A tyrosine stands out from one helix of the target, a PilT protein domain protein from Metallosphaera, with nonpolar side chains beside it and charged ones nearby. An 89-residue helical minibinder is modeled against this site. All structures here are computed, so read every effect on binding as a prediction rather than a measurement.

Target sequence: MQKNKYFIDSNIFFYAKIGDRKYGECSKKVIRKIYEGEAEGHVDVLVLLEVANALSKFHMKREEITREITAIISLPINIVDVSKEDIVESSEIDLKPYDALHYYVSRKIDARIISADSDFDKFGRVDPCEIDKI

Starting binder: MDELFKALKASSYLRESFKDPERLKKMIKGTAKFLRRKRKEAKKNGTEDSKDYKKLKKRHLEAIKVLSKIAGVSEEELEEVEEIIYGDD

Modelled complex:
């Protein structure tokens, strides 16, 4: 059976970690599907930094942030390197810079973006709470 | 290894799974299939000896070991996992 390819936005990991009231359980399910091999997951290296930054702003201790990042890179998930050329070329996309880079990377690997951020709606966003419908 | 165990146990998205051995077995197989794909990619690209591939392999093999200990998988089940990772197509 052919698995769907997904690019996982940083808010999925963040909402799963903090137990977000709206997206927490849906985000955990997305991560579980990746772990179980039901979906092919991808992130770029900047997603990891975004998660760390968001957890820091949420006042998590440094050691807890390190453990969370360690858990993410231990998932059966593809971690895509980002080049300076990727950053330059993505700057032309009509999204905030980090989102533009993630979208650009997602197109290079033919993956749909899973994100709670509606800014991706014009870019083929998958709602984390609707992952089972796809 | 103690650090990886702490990291996985602290993960909010894995916590409930640690109570369900059948779900853990799916995660072990999922990670094994991921390693199989990465081994084939590294072979195709000539990067089997790269530091990046070796670190990825070590990390995910350790993750399989941690999950297997928690799930209580048998030696026979571990042999099936190794066949997934290293077996021929």
């Amino acid at each position: 059976m052919q698995k769907n390819k997904y690019f996982i936005d940083s808010n999925i990991f963040f909402y799963a970690k903090i137990g977000d009231r709206k997206y927490g359980e849906c985000s955990k399910k997305v991560i579980r599907k990746i772990y179980e091999g039901e979906a092919e997951g991808h992130v770029d290296v900047l997603v990891l930094l975004e998660v760390a930054n968001a957890l820091s702003k949420f006042h998590m201790k440094r050691e807890e942030i390190t453990r969370e990042i360690t858990a993410i890179i231990s998932l059966p998930i593809n971690i895509v390197d980002v080049s300076k050329e990727d950053i330059v070329e993505s700057s032309e996309i009509d999204l905030k810079p980090y989102d533009a880079l993630h979208y650009y990377v997602s197109r290079k690997i033919d993956a749909r973006i899973i994100s709670a951020d509606s800014d991706f709606d014009k870019f083929g966003r998958v709602d984390p709470c609707e992952i089972d419908k796809i | 290894m103690d650090e990886l165990f702490k990291a996985l146990k602290a993960s909010s998205y894995l916590r409930e799974s640690f109570k369900d051995p059948e779900r853990l077995k799916k995660m072990i197989k999922g990670t094994a299939k991921f390693l199989r794909r990465k081994r084939k990619e590294a072979k195709k690209n000539g990067t089997e000896d790269s530091k990046d591939y070796k670190k990825l392999k070590k990390r995910h093999l350790e993750a399989i070991k941690v999950l297997s200990k928690i799930a209580g998988v048998s030696e026979e089940e571990l042999e099936e996992v190794e066949e997934i990772i290293y077996g021929d197509d």

That tyrosine is target Y35, and binder L14, M27 and L67 start out against it. Each mutant is made from the baseline, the best design so far, and compared with it. All substitutions are in the binder.

Q: What does R59Y, in helix 4, do?

A: It is predicted to weaken binding. The arginine lies against target I73 and S74, whereas the tyrosine keeps only I73. A rigid ring may follow this surface less well than a flexible side chain. The baseline stays.

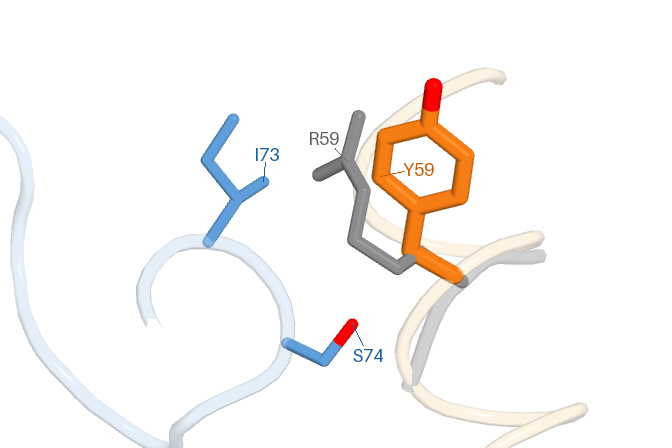
R59Y beside target I73 and S74, with the old side chain gray, the new one orange and target residues blue. The close-ups each come from a single predicted structure, whose polar contacts are dashed; the description keeps to bonds found in a majority of the models.

Q: How does L14F/R23M, in helices 2 and 3, fare?

A: Weaker binding is predicted. Binder L14 rests on target Y35, but the phenylalanine meets A71 and L75 instead. Methionine at 23 still touches target R32 and removes a pairing of positive charges, yet gives up the salt bridge to target E36. Either loss could be responsible, and neither substitution is kept.

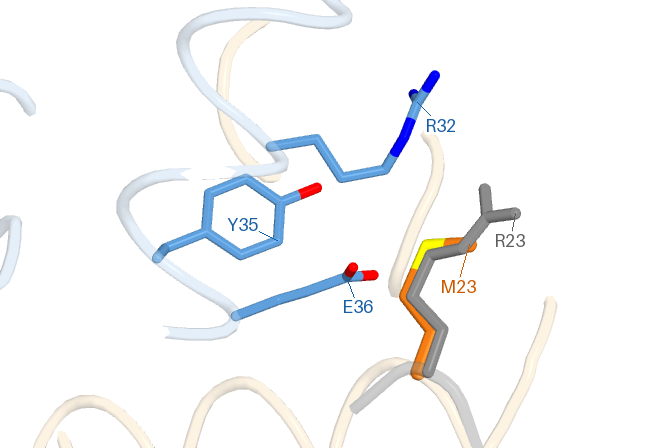
R23M with target R32, Y35 and E36.

Q: What follows from S12N, in helix 2?

A: Predicted binding stays about level. The serine hydrogen-bonds to the backbone of target A16, and the longer asparagine bonds to that of K17. The exchange appears to be even, and serine remains.

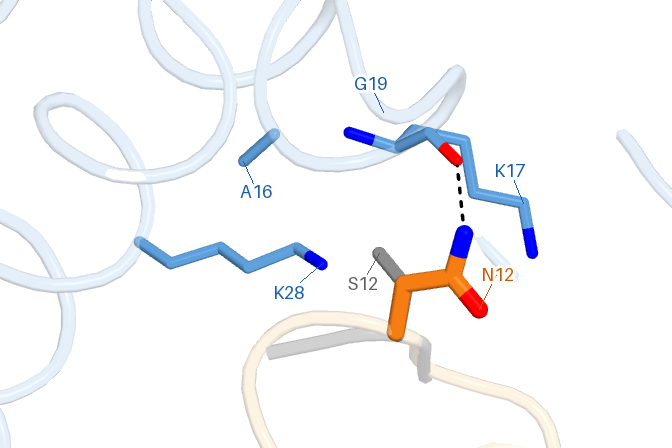
S12N among target A16, K17, G19 and K28.

Q: K26E reverses a charge in helix 3. What happens?

A: This mutant is predicted to weaken binding and is dropped. The lysine leans on target E36, while the glutamate only grazes Y35 and E36. Repulsion between the acidic side chains is a likely reason.

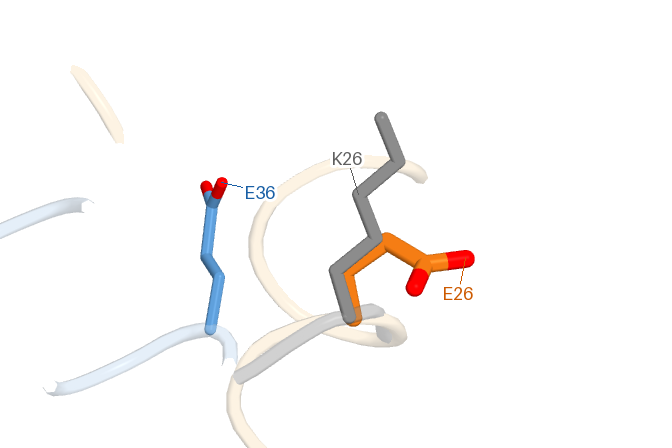
K26E next to target E36.

Q: What about S12A/M27Q, in helices 2 and 3?

A: Binding is predicted to change little, so the baseline stands. Alanine loses the hydrogen bond to target A16 but touches K17. Glutamine keeps the methionine's contact with target Y35 and lets go of R32, which now forms a salt bridge with binder E16. Gains and losses may cancel.

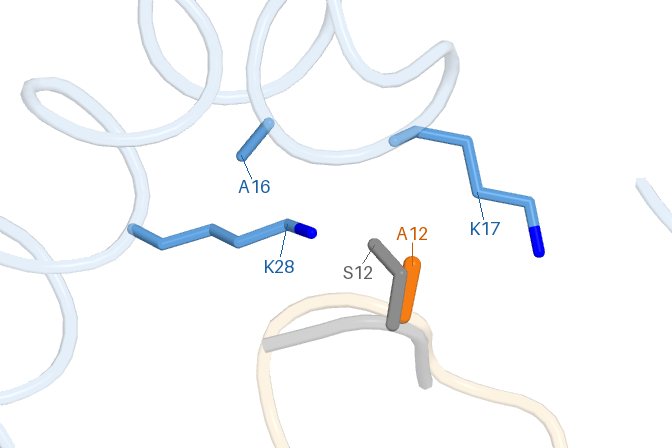
S12A with target A16, K17 and K28.

Q: How does T31F/H60V, in helices 3 and 4, compare?

A: The prediction is about the same as for the baseline. Where threonine only skims target Y35 and P76, phenylalanine settles against both and L75. Valine, however, loses the histidine's contact with target S74 and its hydrogen bond to the L75 backbone. One substitution may offset the other, but neither is tested alone or carried forward.

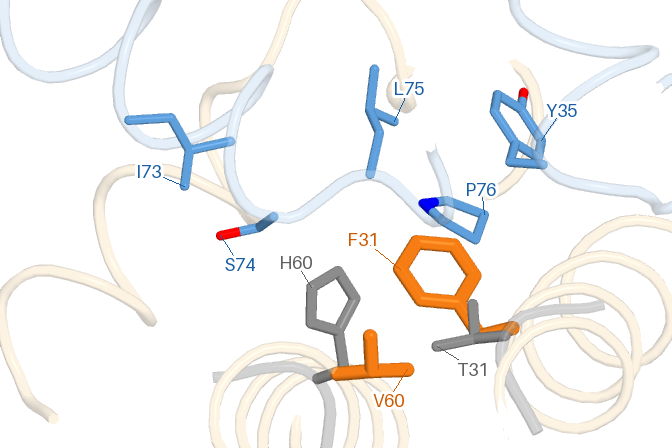
T31F/H60V with target Y35, I73, S74, L75 and P76.

Q: What is the effect of L8M, in helix 1?

A: It leaves predicted binding essentially unchanged. Both side chains merely brush target Y35, which suggests that this position contributes little with either. Leucine stays.

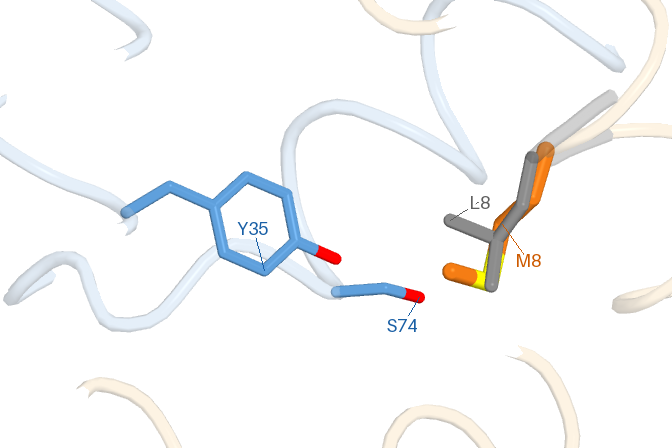
L8M near target Y35 and S74.

Q: L67K puts a charge into helix 4. With what result?

A: The substitution is predicted to weaken binding and is set aside. Leucine sits against target Y35, while lysine finds no lasting partner on the target. The aromatic ring probably favors a compact nonpolar neighbor over a charged one that needs water around it.

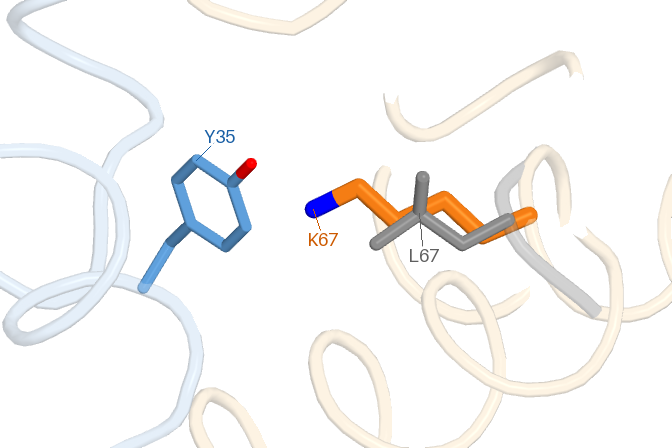
L67K beside target Y35.

Q: And A63V, also in helix 4?

A: It is predicted to strengthen binding. Alanine hardly reaches target S74, but valine rests against it. Binder R59 also gains a hydrogen bond to S74, and binder H60 gains one to its backbone. The extra methyl groups seem to fill a gap and help seat the helix. A63V enters the baseline.

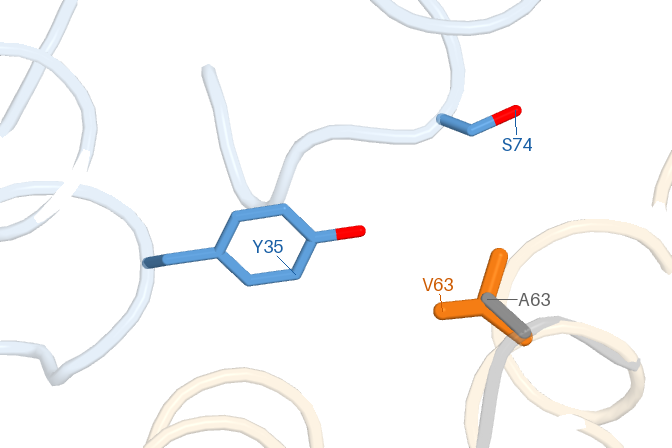
A63V with target Y35 and S74.

Q: What comes of E3A/R37E, in helices 1 and 3?

A: Binding is predicted to weaken, and the pair is discarded. Alanine cannot make the salt bridge that binder E3 forms with target R67. At 37, the arginine's faint contact with target E40 disappears. The lost salt bridge is a plausible cause, though the two substitutions cannot be separated.

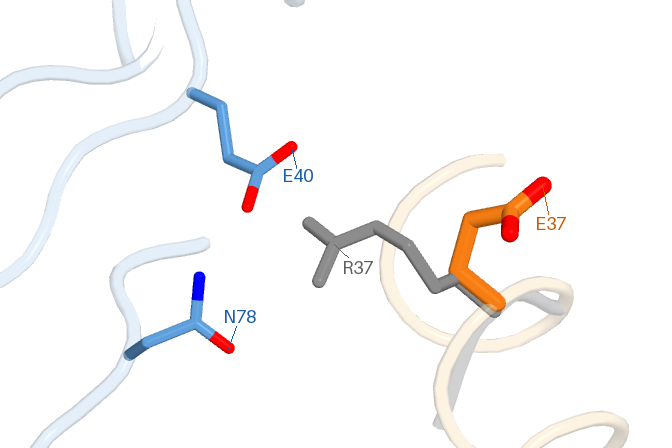
R37E with target E40 and N78.

Q: S11A/F18L alters a loop and the following helix 2. How does it do?

A: Stronger binding is predicted, and both substitutions join the baseline. Their own contacts explain little: alanine only brushes target E68 and A71, much as serine brushes A71, and neither residue at 18 engages the target. Nearby, the backbone of binder Y13 and the side chain of S17 gain hydrogen bonds to target Y35. The pair may let helix 2 settle differently against that tyrosine.

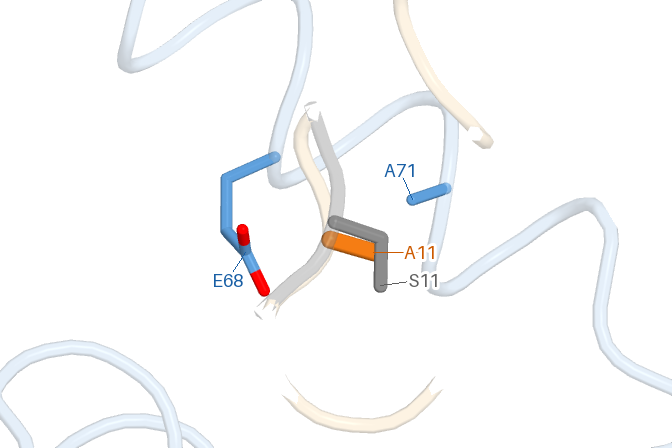
S11A near target E68 and A71.

Q: What does R59Y do on this baseline?

A: It is predicted to weaken binding greatly. The tyrosine touches target I73 and S74 but lacks the arginine's hydrogen bond to S74. Farther away, binder Y13 loses its backbone bond to target Y35, and binder R23 its salt bridge to target E36, suggesting a shift across the interface. Arginine stays.

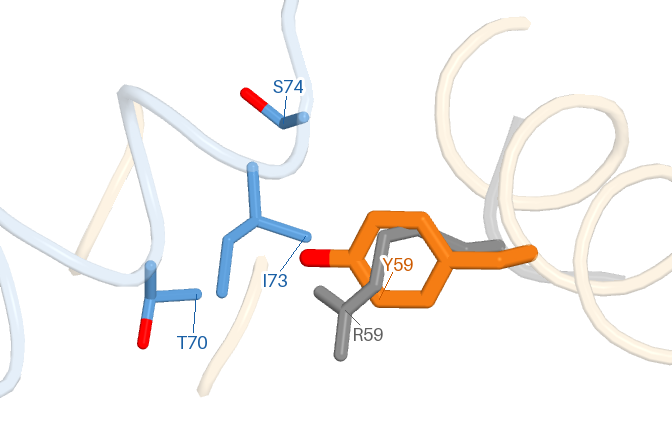
R59Y with target T70, I73 and S74.

Q: How does L4I, in helix 1, turn out?

A: No real change in binding is predicted. Leucine and its isomer both lie at the fringe of target S74. Binder A7 picks up a contact with target A71 without evident benefit, and the baseline is retained.

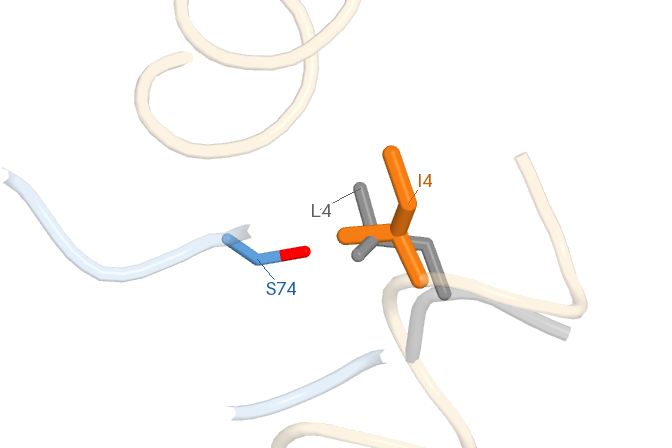
L4I near target S74.

Q: K6Q/F34Q places glutamines in helices 1 and 3. What is the outcome?

A: The pair is predicted to weaken binding sharply and is not kept. Binder F34 spans target P76, I77 and N78. Glutamine still touches P76 and I77 and even hydrogen-bonds to their backbone, but no longer covers N78. Glutamine at 6 largely withdraws from target R67, and binder H60 loses its bond to the target L75 backbone. New polar bonds may be poor compensation for a broad ring, although K6Q could share the blame.

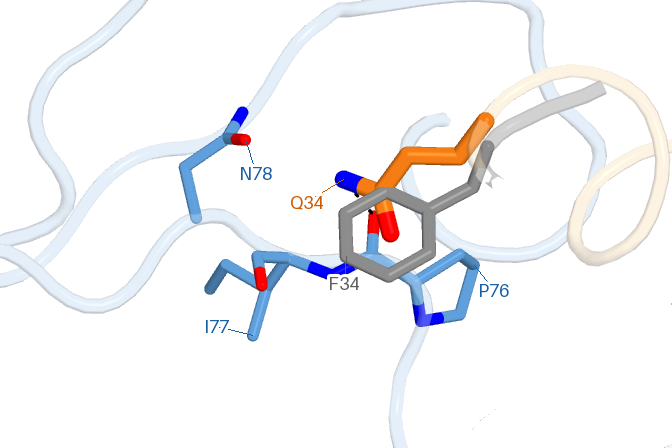
F34Q against target P76, I77 and N78.

Q: What happens with K6V/S17K, in helices 1 and 2?

A: Predicted binding weakens, so the baseline holds. Valine leaves target R67 and only skims T70. Lysine at 17 forms a salt bridge with target E68, but the serine's hydrogen bond to target Y35 goes, as does the one from the binder Y13 backbone. The new bridge apparently cannot cover the combined losses.

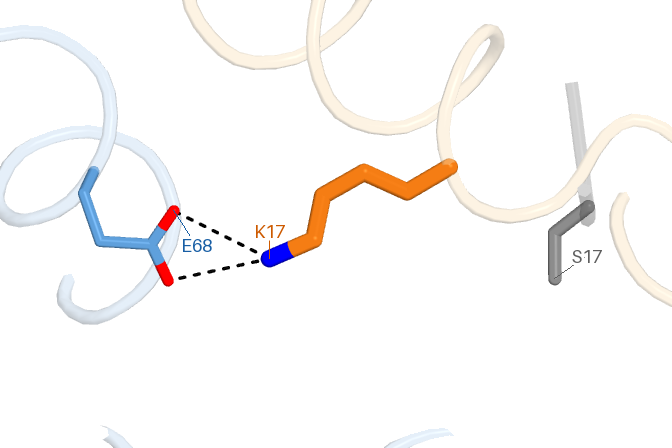
S17K and target E68, with the old binder laid onto the new pose.

Q: G30A adds a methyl group to helix 3. What does it change?

A: This mutant is predicted to strengthen binding and becomes the baseline. Glycine makes only glancing contact with target Y35, E36, G37 and P76, while alanine sits against E36. Elsewhere, binder S17 closes in on target Y35, and the salt bridge from binder E3 to target R67 shows up again. Alanine may both fill a small space and steady the helix.

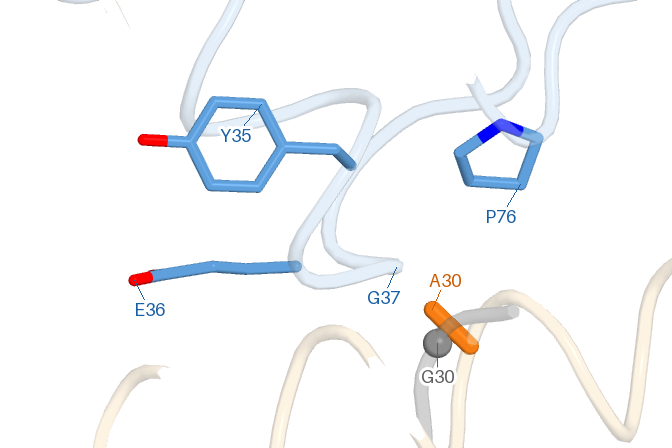
G30A among target Y35, E36, G37 and P76.

Q: What is the result of Y13F, in helix 2?

A: Binding is predicted to hold about steady. Like tyrosine, phenylalanine contacts target I31, Y35 and L75 and bonds to Y35 through its backbone. It trades target K28 for A71 and I72. The hydroxyl seems dispensable, but the baseline keeps tyrosine.

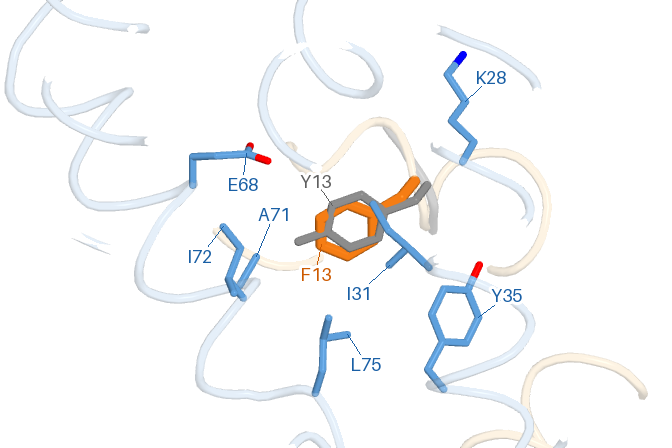
Y13F with target K28, I31, Y35, A71, I72 and L75.

Q: And Y13M, at the same position?

A: Methionine is predicted to weaken binding and is not adopted. It keeps the backbone hydrogen bond and touches target I31, A71, I72 and L75, but no longer lies against Y35. Phenylalanine also leaves target K28, at no clear cost, so the missing aromatic contact with Y35 is the likelier explanation.

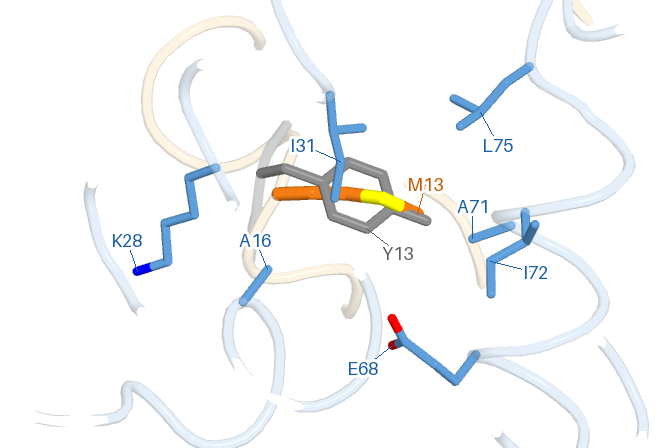
Y13M with target K28, I31, A71, I72 and L75.

Q: How does K6R, in helix 1, perform?

A: It makes little difference to predicted binding. Either side chain lies along target R67 and brings a positive charge close to it, so the chemistry is much the same. Lysine remains.

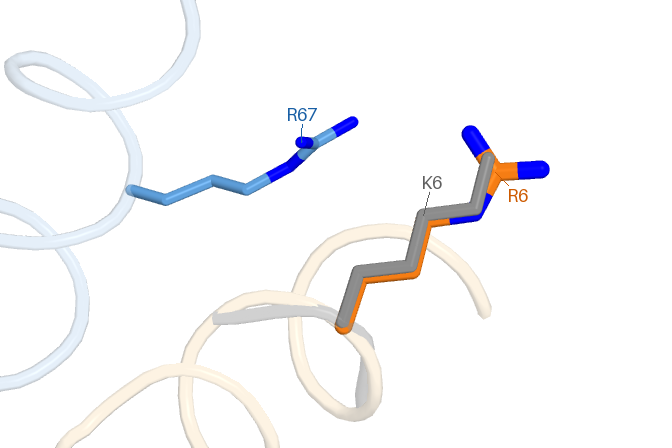
K6R beside target R67.

The best design overall carries S11A/F18L/G30A/A63V and is predicted to bind far more strongly than the starting binder, with a confidently modeled interface.

Final binder: MDELFKALKAASYLRESLKDPERLKKMIKATAKFLRRKRKEAKKNGTEDSKDYKKLKKRHLEVIKVLSKIAGVSEEELEEVEEIIYGDD

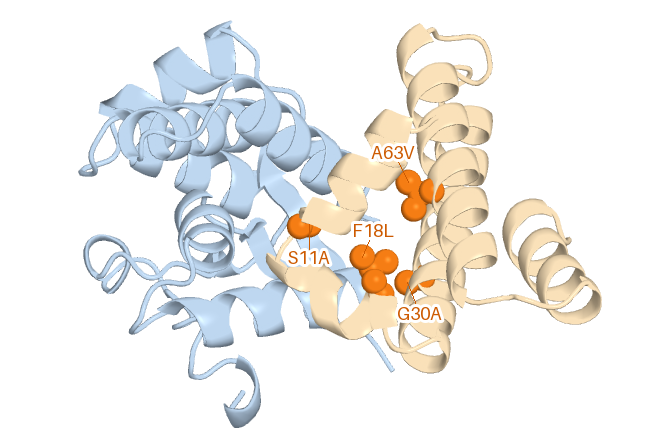
The whole final complex, with the target pale blue, the binder pale orange and the side chains of S11A/F18L/G30A/A63V as orange spheres.

The predictions favor a binder that surrounds target Y35. That means an aromatic ring at binder position 13, either tyrosine or phenylalanine, with leucine at 14 and a small hydrogen-bonding serine at 17, though those two are only varied in pairs. Leucine is preferred to lysine at 67, even though it is not among the final design's main contacts. Alanine at 11 and leucine at 18 help as a pair, probably indirectly.

Along target I73 to N78, the models favor arginine at binder position 59 and valine at 63. The best design also keeps the broad ring of F34 and the hydrogen bonds from H60 to the target backbone. Around target E36, it uses alanine at binder position 30 and positive side chains at 23 and 26, while binder E3 pairs with target R67. Modest nonpolar growth pays off at 30 and 63, where the original residue falls just short of the target, whereas conservative swaps at 4, 6, 8 and 12 do little.

On these predictions, avoid an acid at 26, lysine at 67, tyrosine at 59 and loss of the ring at 13. Be wary of glutamine at 34 and lysine at 17 as well: the mutants carrying them gain hydrogen bonds or a salt bridge, yet lose existing contacts and are predicted to bind more weakly.